# An antibody Fv against a carboxypeptidase-like regulatory domain

The binder covers a surface of β-strands and adjoining loops on a carboxypeptidase-like regulatory domain-containing protein from Paraburkholderia. Hydrophobic side chains and accessible backbone lie there beside several acidic residues. All structures and binding effects here are computed estimates, which only experiments could confirm.

Target sequence: MNKYPLVLEFVGRTDAGNDYLADVPVTISDSHGKDLLSTKSDGPFMLVSLPHGRYVVTATYNGNTRHREVNITGTMHAHEIFAWPM

Starting Fv: VH: QVQLQQSGPGLVKPSQTLSLTCGISGDSDSSSFAELNWLRQSPSRGLEWLGRTFGLPMNRNDYAVSMKSRITINPDTSRNQFSLQLNSVTPEDTAVYYCARFISAHVLFRSIVDRVWGRGTLVTVSS VL: QSVLTQPPSASGTPGQRVTISCSGSSSNIRVSKVNWYQQVPGKPPKLLIYYNDKRPSGVSDRFSGSKSGTSASLAISGLQSEDEADYYCEALIGRNRTLVFGGGTKLTVL

Here is the predicted structure of the unmutated complex.
């Protein structure tokens, strides 16, 4: 079975393409708003293992916060890309 | 305990292709591969990162800028392996080649960081 | 592409504290976490410090890491003869999506 059903990617968009980012604060909350994980990314990718269910992933870079709603079903990988203008 | 086993020829002639394979054992969840890396080390150049593949689900490769024109890294998740091909080699490509699996992952209550290296394979490029 | 600069050598006597620097740029150390590796001759590198200042299980608390701006530092306290090895810093170059290693520091225990 898939051990890491969720992959988060963090990039900055530039005129020359996407830069990988690190040290991005990330919060993952359940469908009731309870924070389950709050950490900073190590690099441009973060592998996450979560039970089946619905979650909100929140990431912030340079004061700009983005949200992604994800649904973990156990049959597919989810790859969520967070991008910020540079 | 994850182990990496490297295989491939130790001698390659100039202008030919260097090919190495890295097998991964001791991991019960092969679909969880994150970063599958190739590196090399020589006395004159030190430790160099050559590139990586992420396999599924990302199916993405990143290569060192100096290597992009000559390198291919291929995952083979069905065999729990990944390979390196380096074209048009010269004596400057003589080095100990390492494969490595790098994982940075989060479970609800903890971080998991794992950096496992193969034992290294000396590859000599010589006539 | 940016280069991580380490002193080529460092030395100390048993019991002393030694630091090894790693100088980079805004395109690598500033924007990513720094890892440190120890390499004993004949063996592959071993992760010593990850995420700037964290130690893997089994690594002595005599080893510590830090990062400030575009520089990182590895500190070894209570120096022991088995600490004699090569030490490498590593960081991400975000624009090229590549990892880069410092040139390495050979630590000699006198």
């Amino acid at each position: 079975m898939n051990k890491y059903p969720l992959v988060l990617e963090f990039v900055g968009r530039t005129d020359a393409g996407n830069d990988y980012l690190a040290d991005v604060p990330v919060t993952i909350s359940d469908s009731h708003g309870k924070d389950l994980l709050s950490t900073k990314s190590d690099g441009p990718f973060m592998l996450v293992s979560l039970p089946h269910g619905r979650y909100v992933v929140t990431a912030t870079y340079n004061g700009n916060t983005r949200h992604r709603e994800v649904n973990i079903t156990g049959t597919m990988h989810a790859h969520e890309i967070f991008a910020w203008p540079m | 305990q994850v182990q990496l086993q490297q295989s491939g020829p130790g001698l390659v002639k100039p202008s030919q292709t260097l090919s190495l394979t890295c097998g991964i054992s001791g991991d019960s969840d092969s679909s969880s591969f994150a970063e599958l890396n190739w590196l090399r080390q020589s006395p004159s150049r030190g430790l160099e990162w050559l590139g990586r593949t992420f396999g599924l689900p990302m199916n993405r490769n990143d290569y060192a800028v100096s290597m992009k024109s000559r390198i291919t890294i291929n995952p083979d998740t069905s065999r729990n392996q990944f390979s390196l091909q380096l074209n048009s080699v010269t004596p400057e490509d003589t080095a100990v080649y390492y494969c490595a699996r790098f994982i940075s992952a989060h479970v609800l209550f903890r971080s998991i960081v794992d950096r496992v290296w193969g034992r290294g394979t000396l590859v000599t490029v010589s006539s | 592409q940016s280069v991580l600069t380490q002193p080529p050598s460092a030395s100390g006597t048993p019991g002393q504290r030694v630091t090894i620097s790693c100088s980079g740029s805004s395109s690598n150390i500033r924007v990513s976490k720094v890892n440190w590796y120890q390499q004993v001759p004949g063996k592959p590198p071993k992760l010593l410090i990850y995420y700037n200042d964290k130690r893997p299980s089994g690594v002595s608390d005599r080893f510590s890491g830090s990062k400030s701006g575009t520089s990182a530092s590895l500190a070894i306290s209570g120096l022991q003869s088995e600490d004699e090895a090569d030490y490498y810093c590593e960081a991400l170059i975000g624009r090229n999506r590549t990892l880069v290693f410092g040139g390495g520091t050979k630590l000699t225990v006198l």

Numbering is sequential along each chain. Initially, heavy CDR-H3 pairs with the backbone of target L47 and S49, CDR-H2 meets target V7, E9 and F45, and the light chain reaches target Y20 and D42. Each candidate is compared with the baseline, the best design so far.

## Heavy P57S/R60Q

In CDR-H2, heavy P57 rests against target H77, and heavy R60 forms a salt bridge with target E9. Computed binding holds about level. Both replacements only graze the target, but the binder moves, bringing heavy F33 against target P5 and S49, which may offset the missing bridge.

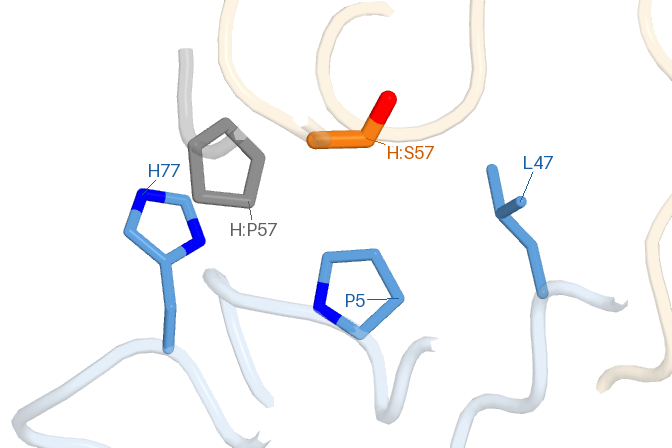
Heavy P57S near target P5, L47 and H77, with the old binder overlaid on the new pose; close-ups show old side chains gray, new ones orange and target residues blue. Throughout, dashed lines are the polar contacts of just the one model drawn; the description keeps to bonds found in a majority of the models.

## Heavy R52D and light K33Y

Heavy R52 brushes target Y20, while light K33, in CDR-L1, makes salt bridges with target D23 and D42 and hydrogen-bonds to the target K40 backbone. The candidate is predicted to bind more weakly. No reliable pose emerges. Removing positive charge and adding negative charge plausibly suits this acidic surface poorly, though either change could be responsible.

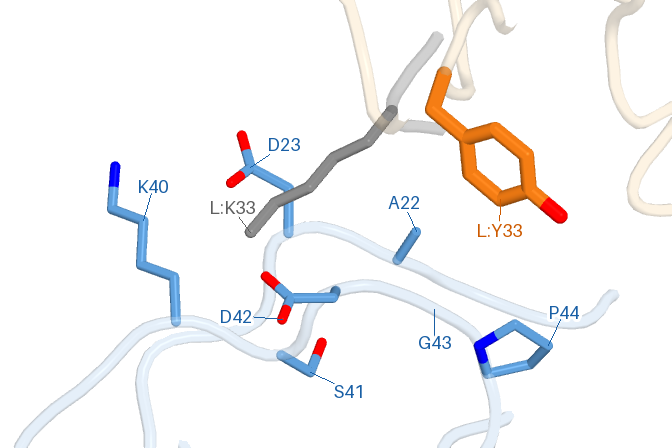
Light K33Y with target D23, K40, D42 and their neighbours.

## Heavy R60F and light Y51W

These changes replace heavy R60, the partner of target E9, and light Y51, which lies against target D42 from CDR-L2. Predicted binding is essentially unchanged. Heavy F60 meets target F45, and light W51 adds a hydrogen bond to target D42, perhaps compensating for the lost charge pair.

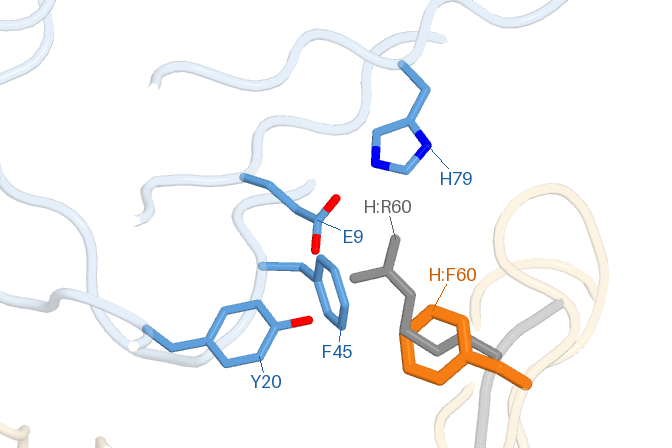
Heavy R60F with target E9, Y20, F45 and H79.

## Heavy P57L and light R95Q

Heavy P57 contacts target H77, and light R95, in CDR-L3, pairs with target D19. There is no clear predicted gain or loss. In a shifted pose, heavy L57 reaches target V7 and L47, but the salt bridge goes, as does light G94's backbone bond to target Y20. Hydrophobic contact seems to be traded evenly for polar contact.

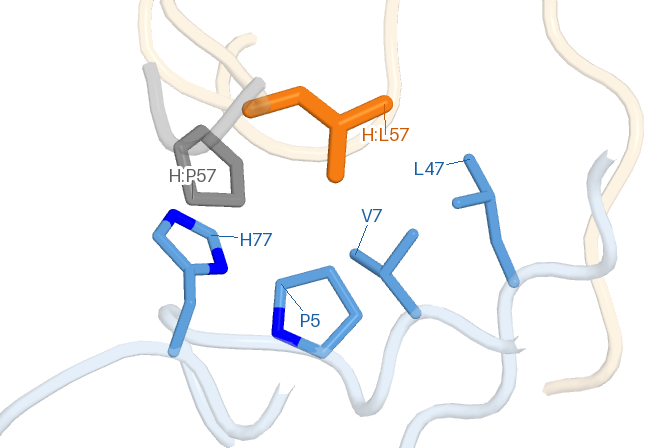
Heavy P57L near target P5, V7, L47 and H77, with the old binder overlaid on the new pose.

## Heavy R52Y and light Y51F

Heavy R52 only skims target Y20, and light Y51 leans on target D42. Computed binding stays much the same. Heavy Y52 grazes target F45, and light F51 keeps the D42 contact, suggesting that its ring matters more than a hydroxyl here.

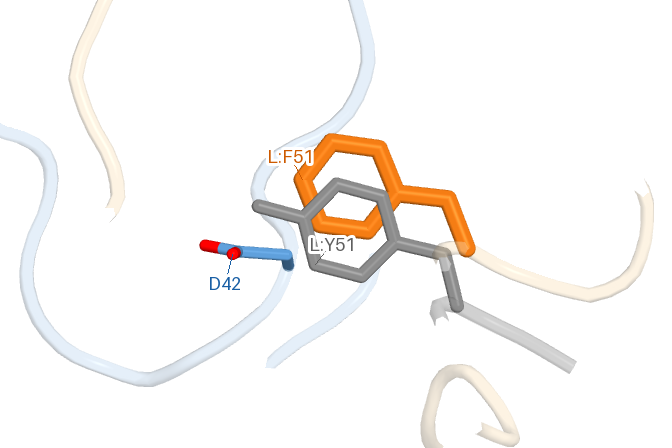
Light Y51F beside target D42.

## Heavy R52N and light G94N

Heavy R52, marginal at target Y20, changes alongside light G94, whose backbone hydrogen-bonds to that residue's backbone. The candidate is predicted to bind about as tightly as the baseline. Heavy N52 makes no lasting contact. Light N94 keeps the backbone bond and adds another to target Y20, perhaps worth little because water offers similar bonds.

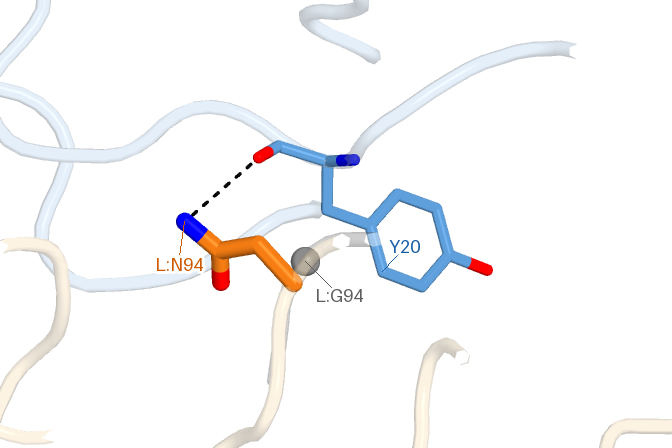
Light G94N beside target Y20.

## Heavy M58H and light R97Y

Heavy M58 sits against target V7, F45 and H79, and light R97 against target Y20. Again, computed binding hardly moves. The binder settles differently, with heavy H58 retaining only target F45 and light Y97 covering target A22 and the D42–P44 loop. That contact may balance lost salt bridges to target E9 and D23.

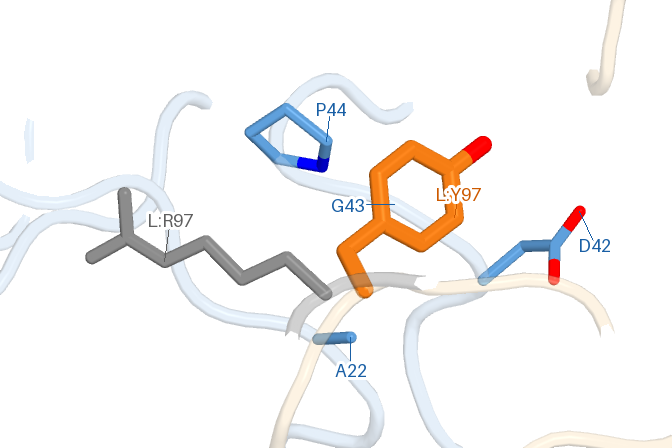
Light R97Y near target A22, D42, G43 and P44, with the old binder overlaid on the new pose.

## Heavy D29E/R60K

Heavy D29, in CDR-H1, touches target K3, while heavy R60 pairs with target E9. Both changes preserve charge, and the predicted effect is neutral. Heavy E29 loses its contact, but heavy K60 keeps the bridge and hydrogen-bonds to target Y20, so lysine appears an adequate substitute.

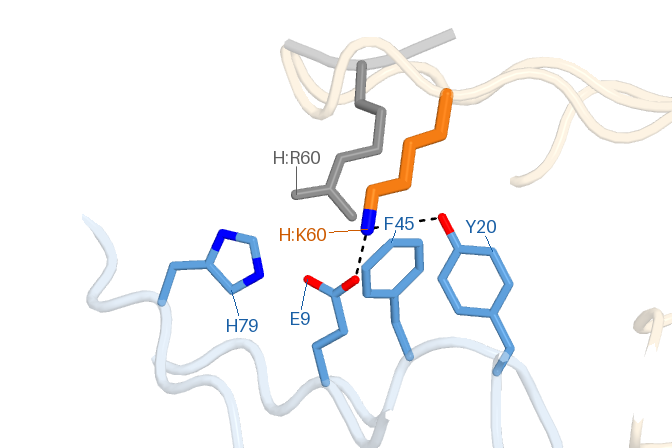
Heavy R60K with target E9, Y20, F45 and H79.

## Heavy P57Y and light L92F

Aromatic rings replace heavy P57, beside target H77, and light L92, against target P44. Predicted binding remains level. As the binder repositions, heavy Y57 contacts target P5, V7 and L47, light F92 stays on target P44, and heavy A105 leaves target Y4. The extra bulk seems merely to redistribute contact.

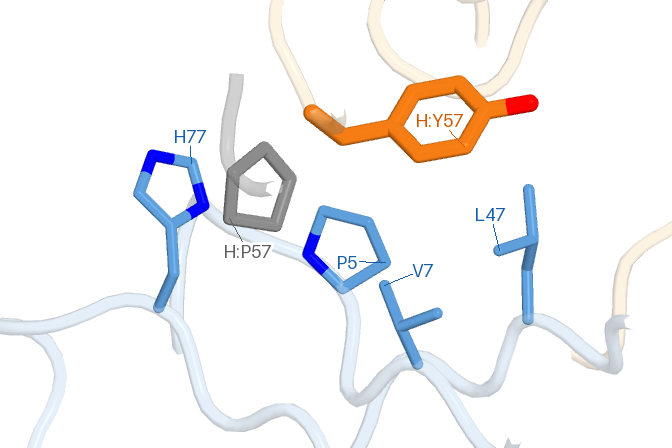
Heavy P57Y with target P5, V7, L47 and H77.

## Heavy P57D/H106V

Heavy P57 touches target H77. Heavy H106, in CDR-H3, lies against target L37, T39 and M46 and bonds backbone to backbone with target L47 and S49. Computed binding goes up, and this candidate becomes the baseline.

Heavy D57 has no persistent contact. Heavy V106 keeps target L37, M46 and the backbone bonds, while heavy S104 gains its own backbone bond to target L47. Valine is hydrophobic and favors extended backbone, so it may seat the loop better along this strand, although the changes are not tested separately. Light K33's bridge to target D23 disappears.

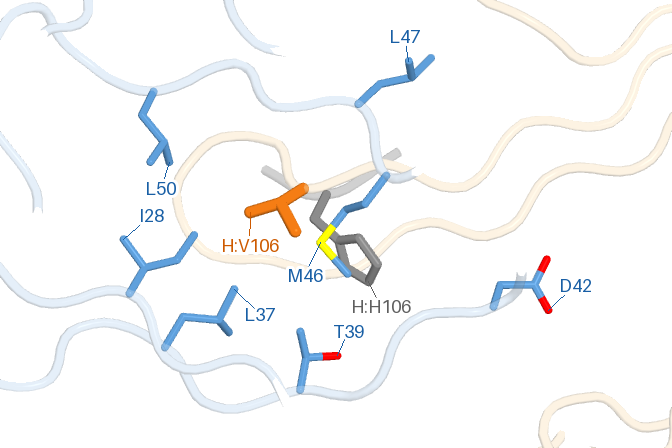
Heavy H106V among target residues including L37, T39, M46 and L47.

## Heavy R60P and light R95S

Heavy R60 still pairs with target E9, whereas light R95 now only brushes target D19. The result is a large predicted loss, with no dependable pose. Earlier candidates tolerate losing either arginine, so proline's backbone restriction is a likely cause, though removing both charges together may also matter.

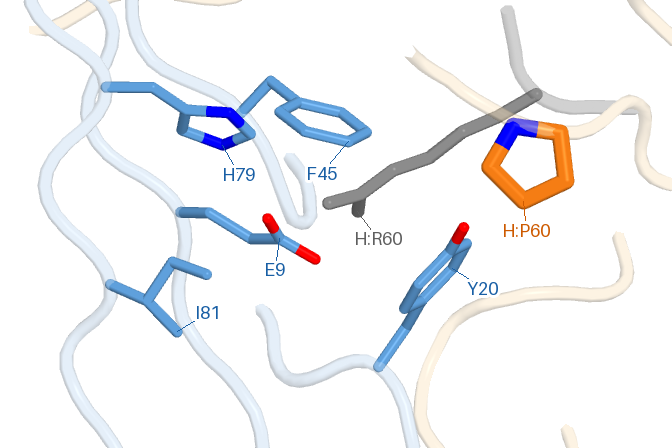
Heavy R60P laid onto the baseline pose, near target E9, Y20, F45, H79 and I81.

## Heavy E35R/A105V

Heavy E35, in CDR-H1, grazes target P44, and heavy A105, in CDR-H3, nestles against target Y4 and L47. Computed binding goes down sharply. The complex cannot be modelled with confidence, so contacts offer no explanation. Either the charge reversal or crowding by valine could disturb the fit.

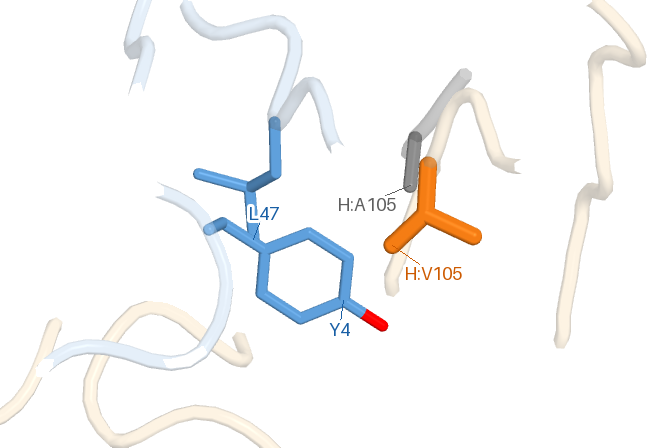
Heavy A105V with target Y4 and L47.

## Heavy A105V/S111T

Heavy A105, against target Y4 and L47, now changes together with heavy S111, which hydrogen-bonds to target T39. This candidate is predicted to bind far more weakly. Heavy V105 keeps only target L47, heavy T111 loses the hydrogen bond, and heavy L108 leaves target P51. Valine at 105 is common to both this loss and the previous one, suggesting little room for branching, though it is never tried alone.

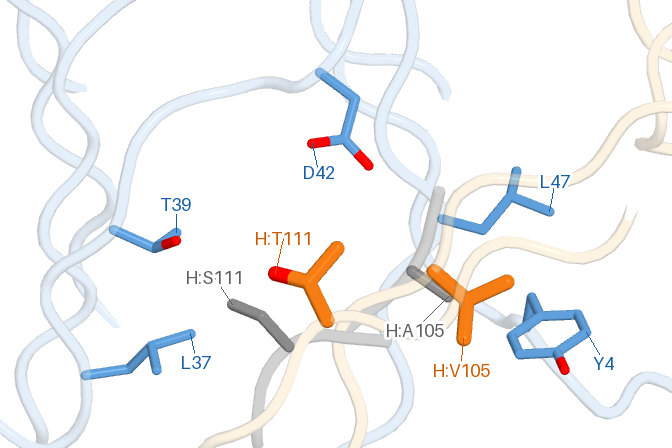
Heavy A105V/S111T with target Y4, L37, T39, D42 and L47.

## Heavy L56F/V107T

Heavy L56, in CDR-H2, has no consistent target contact, and heavy V107, in CDR-H3, skims target Y4 and S49. Together the changes give a large predicted gain and are carried forward.

Heavy F56 now lies against target V7, F45 and H79, the patch heavy M58 occupied at the start. A broad ring suits these aliphatic and aromatic side chains and probably shields them from water. Heavy T107 remains peripheral, but neighbouring heavy V106 and L108 pick up target V48 and L50, respectively, so it may contribute too.

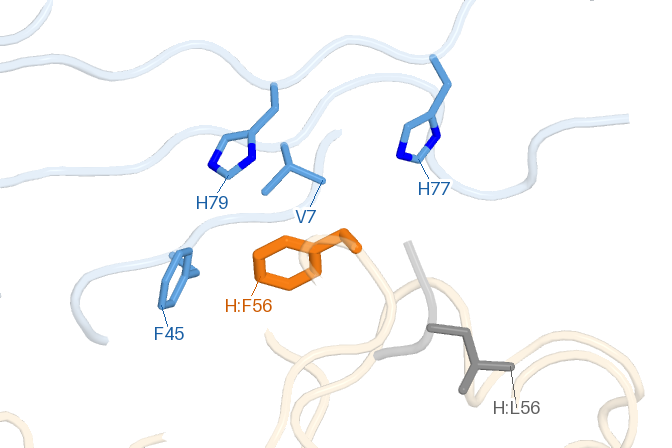
Heavy L56F near target V7, F45, H77 and H79, with the old binder overlaid on the new pose.

## Heavy M58R and light N96L

Neither heavy M58 nor light N96, in CDR-L3, makes sustained contact with the target in this baseline. The candidate is predicted to bind more tightly, and both changes are kept. The new residues also stay clear of the target. Heavy D29 touches target K3 again, but the contacts do not really explain the gain.

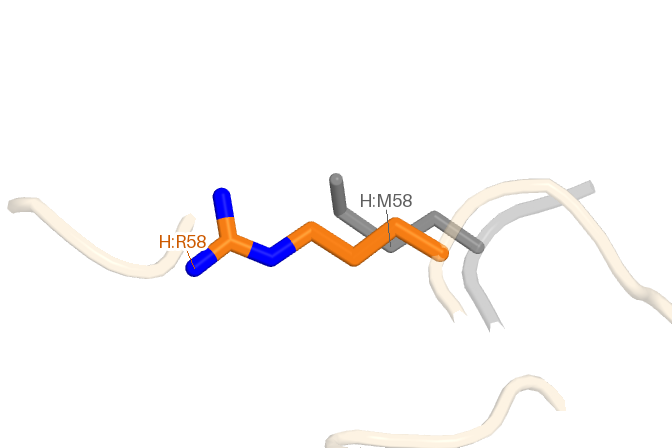
Heavy M58R, with no target residue close enough to draw.

## The resulting design

The best design carries heavy L56F/P57D/M58R/H106V/V107T and light N96L. It is predicted to bind far more tightly than the starting Fv, with a confidently modelled interface.

Final Fv: VH: QVQLQQSGPGLVKPSQTLSLTCGISGDSDSSSFAELNWLRQSPSRGLEWLGRTFGFDRNRNDYAVSMKSRITINPDTSRNQFSLQLNSVTPEDTAVYYCARFISAVTLFRSIVDRVWGRGTLVTVSS VL: QSVLTQPPSASGTPGQRVTISCSGSSSNIRVSKVNWYQQVPGKPPKLLIYYNDKRPSGVSDRFSGSKSGTSASLAISGLQSEDEADYYCEALIGRLRTLVFGGGTKLTVL

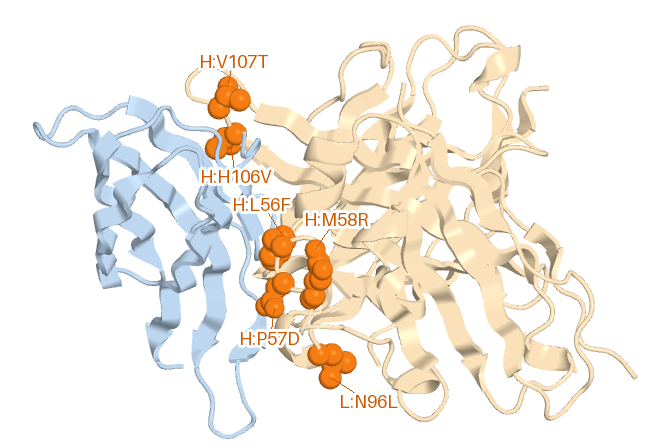
The final complex, with the target pale blue, the binder pale orange and side chains that differ from the start as orange spheres.

## What this target wants from a binder

The predictions favor a CDR-H3 that pairs with the backbone of target L47 and S49 through heavy 104 and 106. They favor small alanine at heavy 105 against target Y4 and L47, compact hydrophobic valine at 106 against target M46 and V48, and leucine at 108 against target L36, L50 and P51. Phenylalanine at heavy 56 covers target V7, F45, L47 and H79, with heavy F33 and F54 extending the aromatic contact.

Around this core, the favored design offers heavy D27 and S30 to target K3, heavy R60 to target E9 and Y20, and light K33 and an aromatic residue at light 51 to target D42. Individual salt bridges appear replaceable, and extra bulk at heavy 57 or light 92 brings no predicted benefit.

The predictions argue against valine at heavy 105, proline at heavy 60, and combining heavy R52D with light K33Y. Because all changes come in pairs, these preferences for individual positions remain inferences.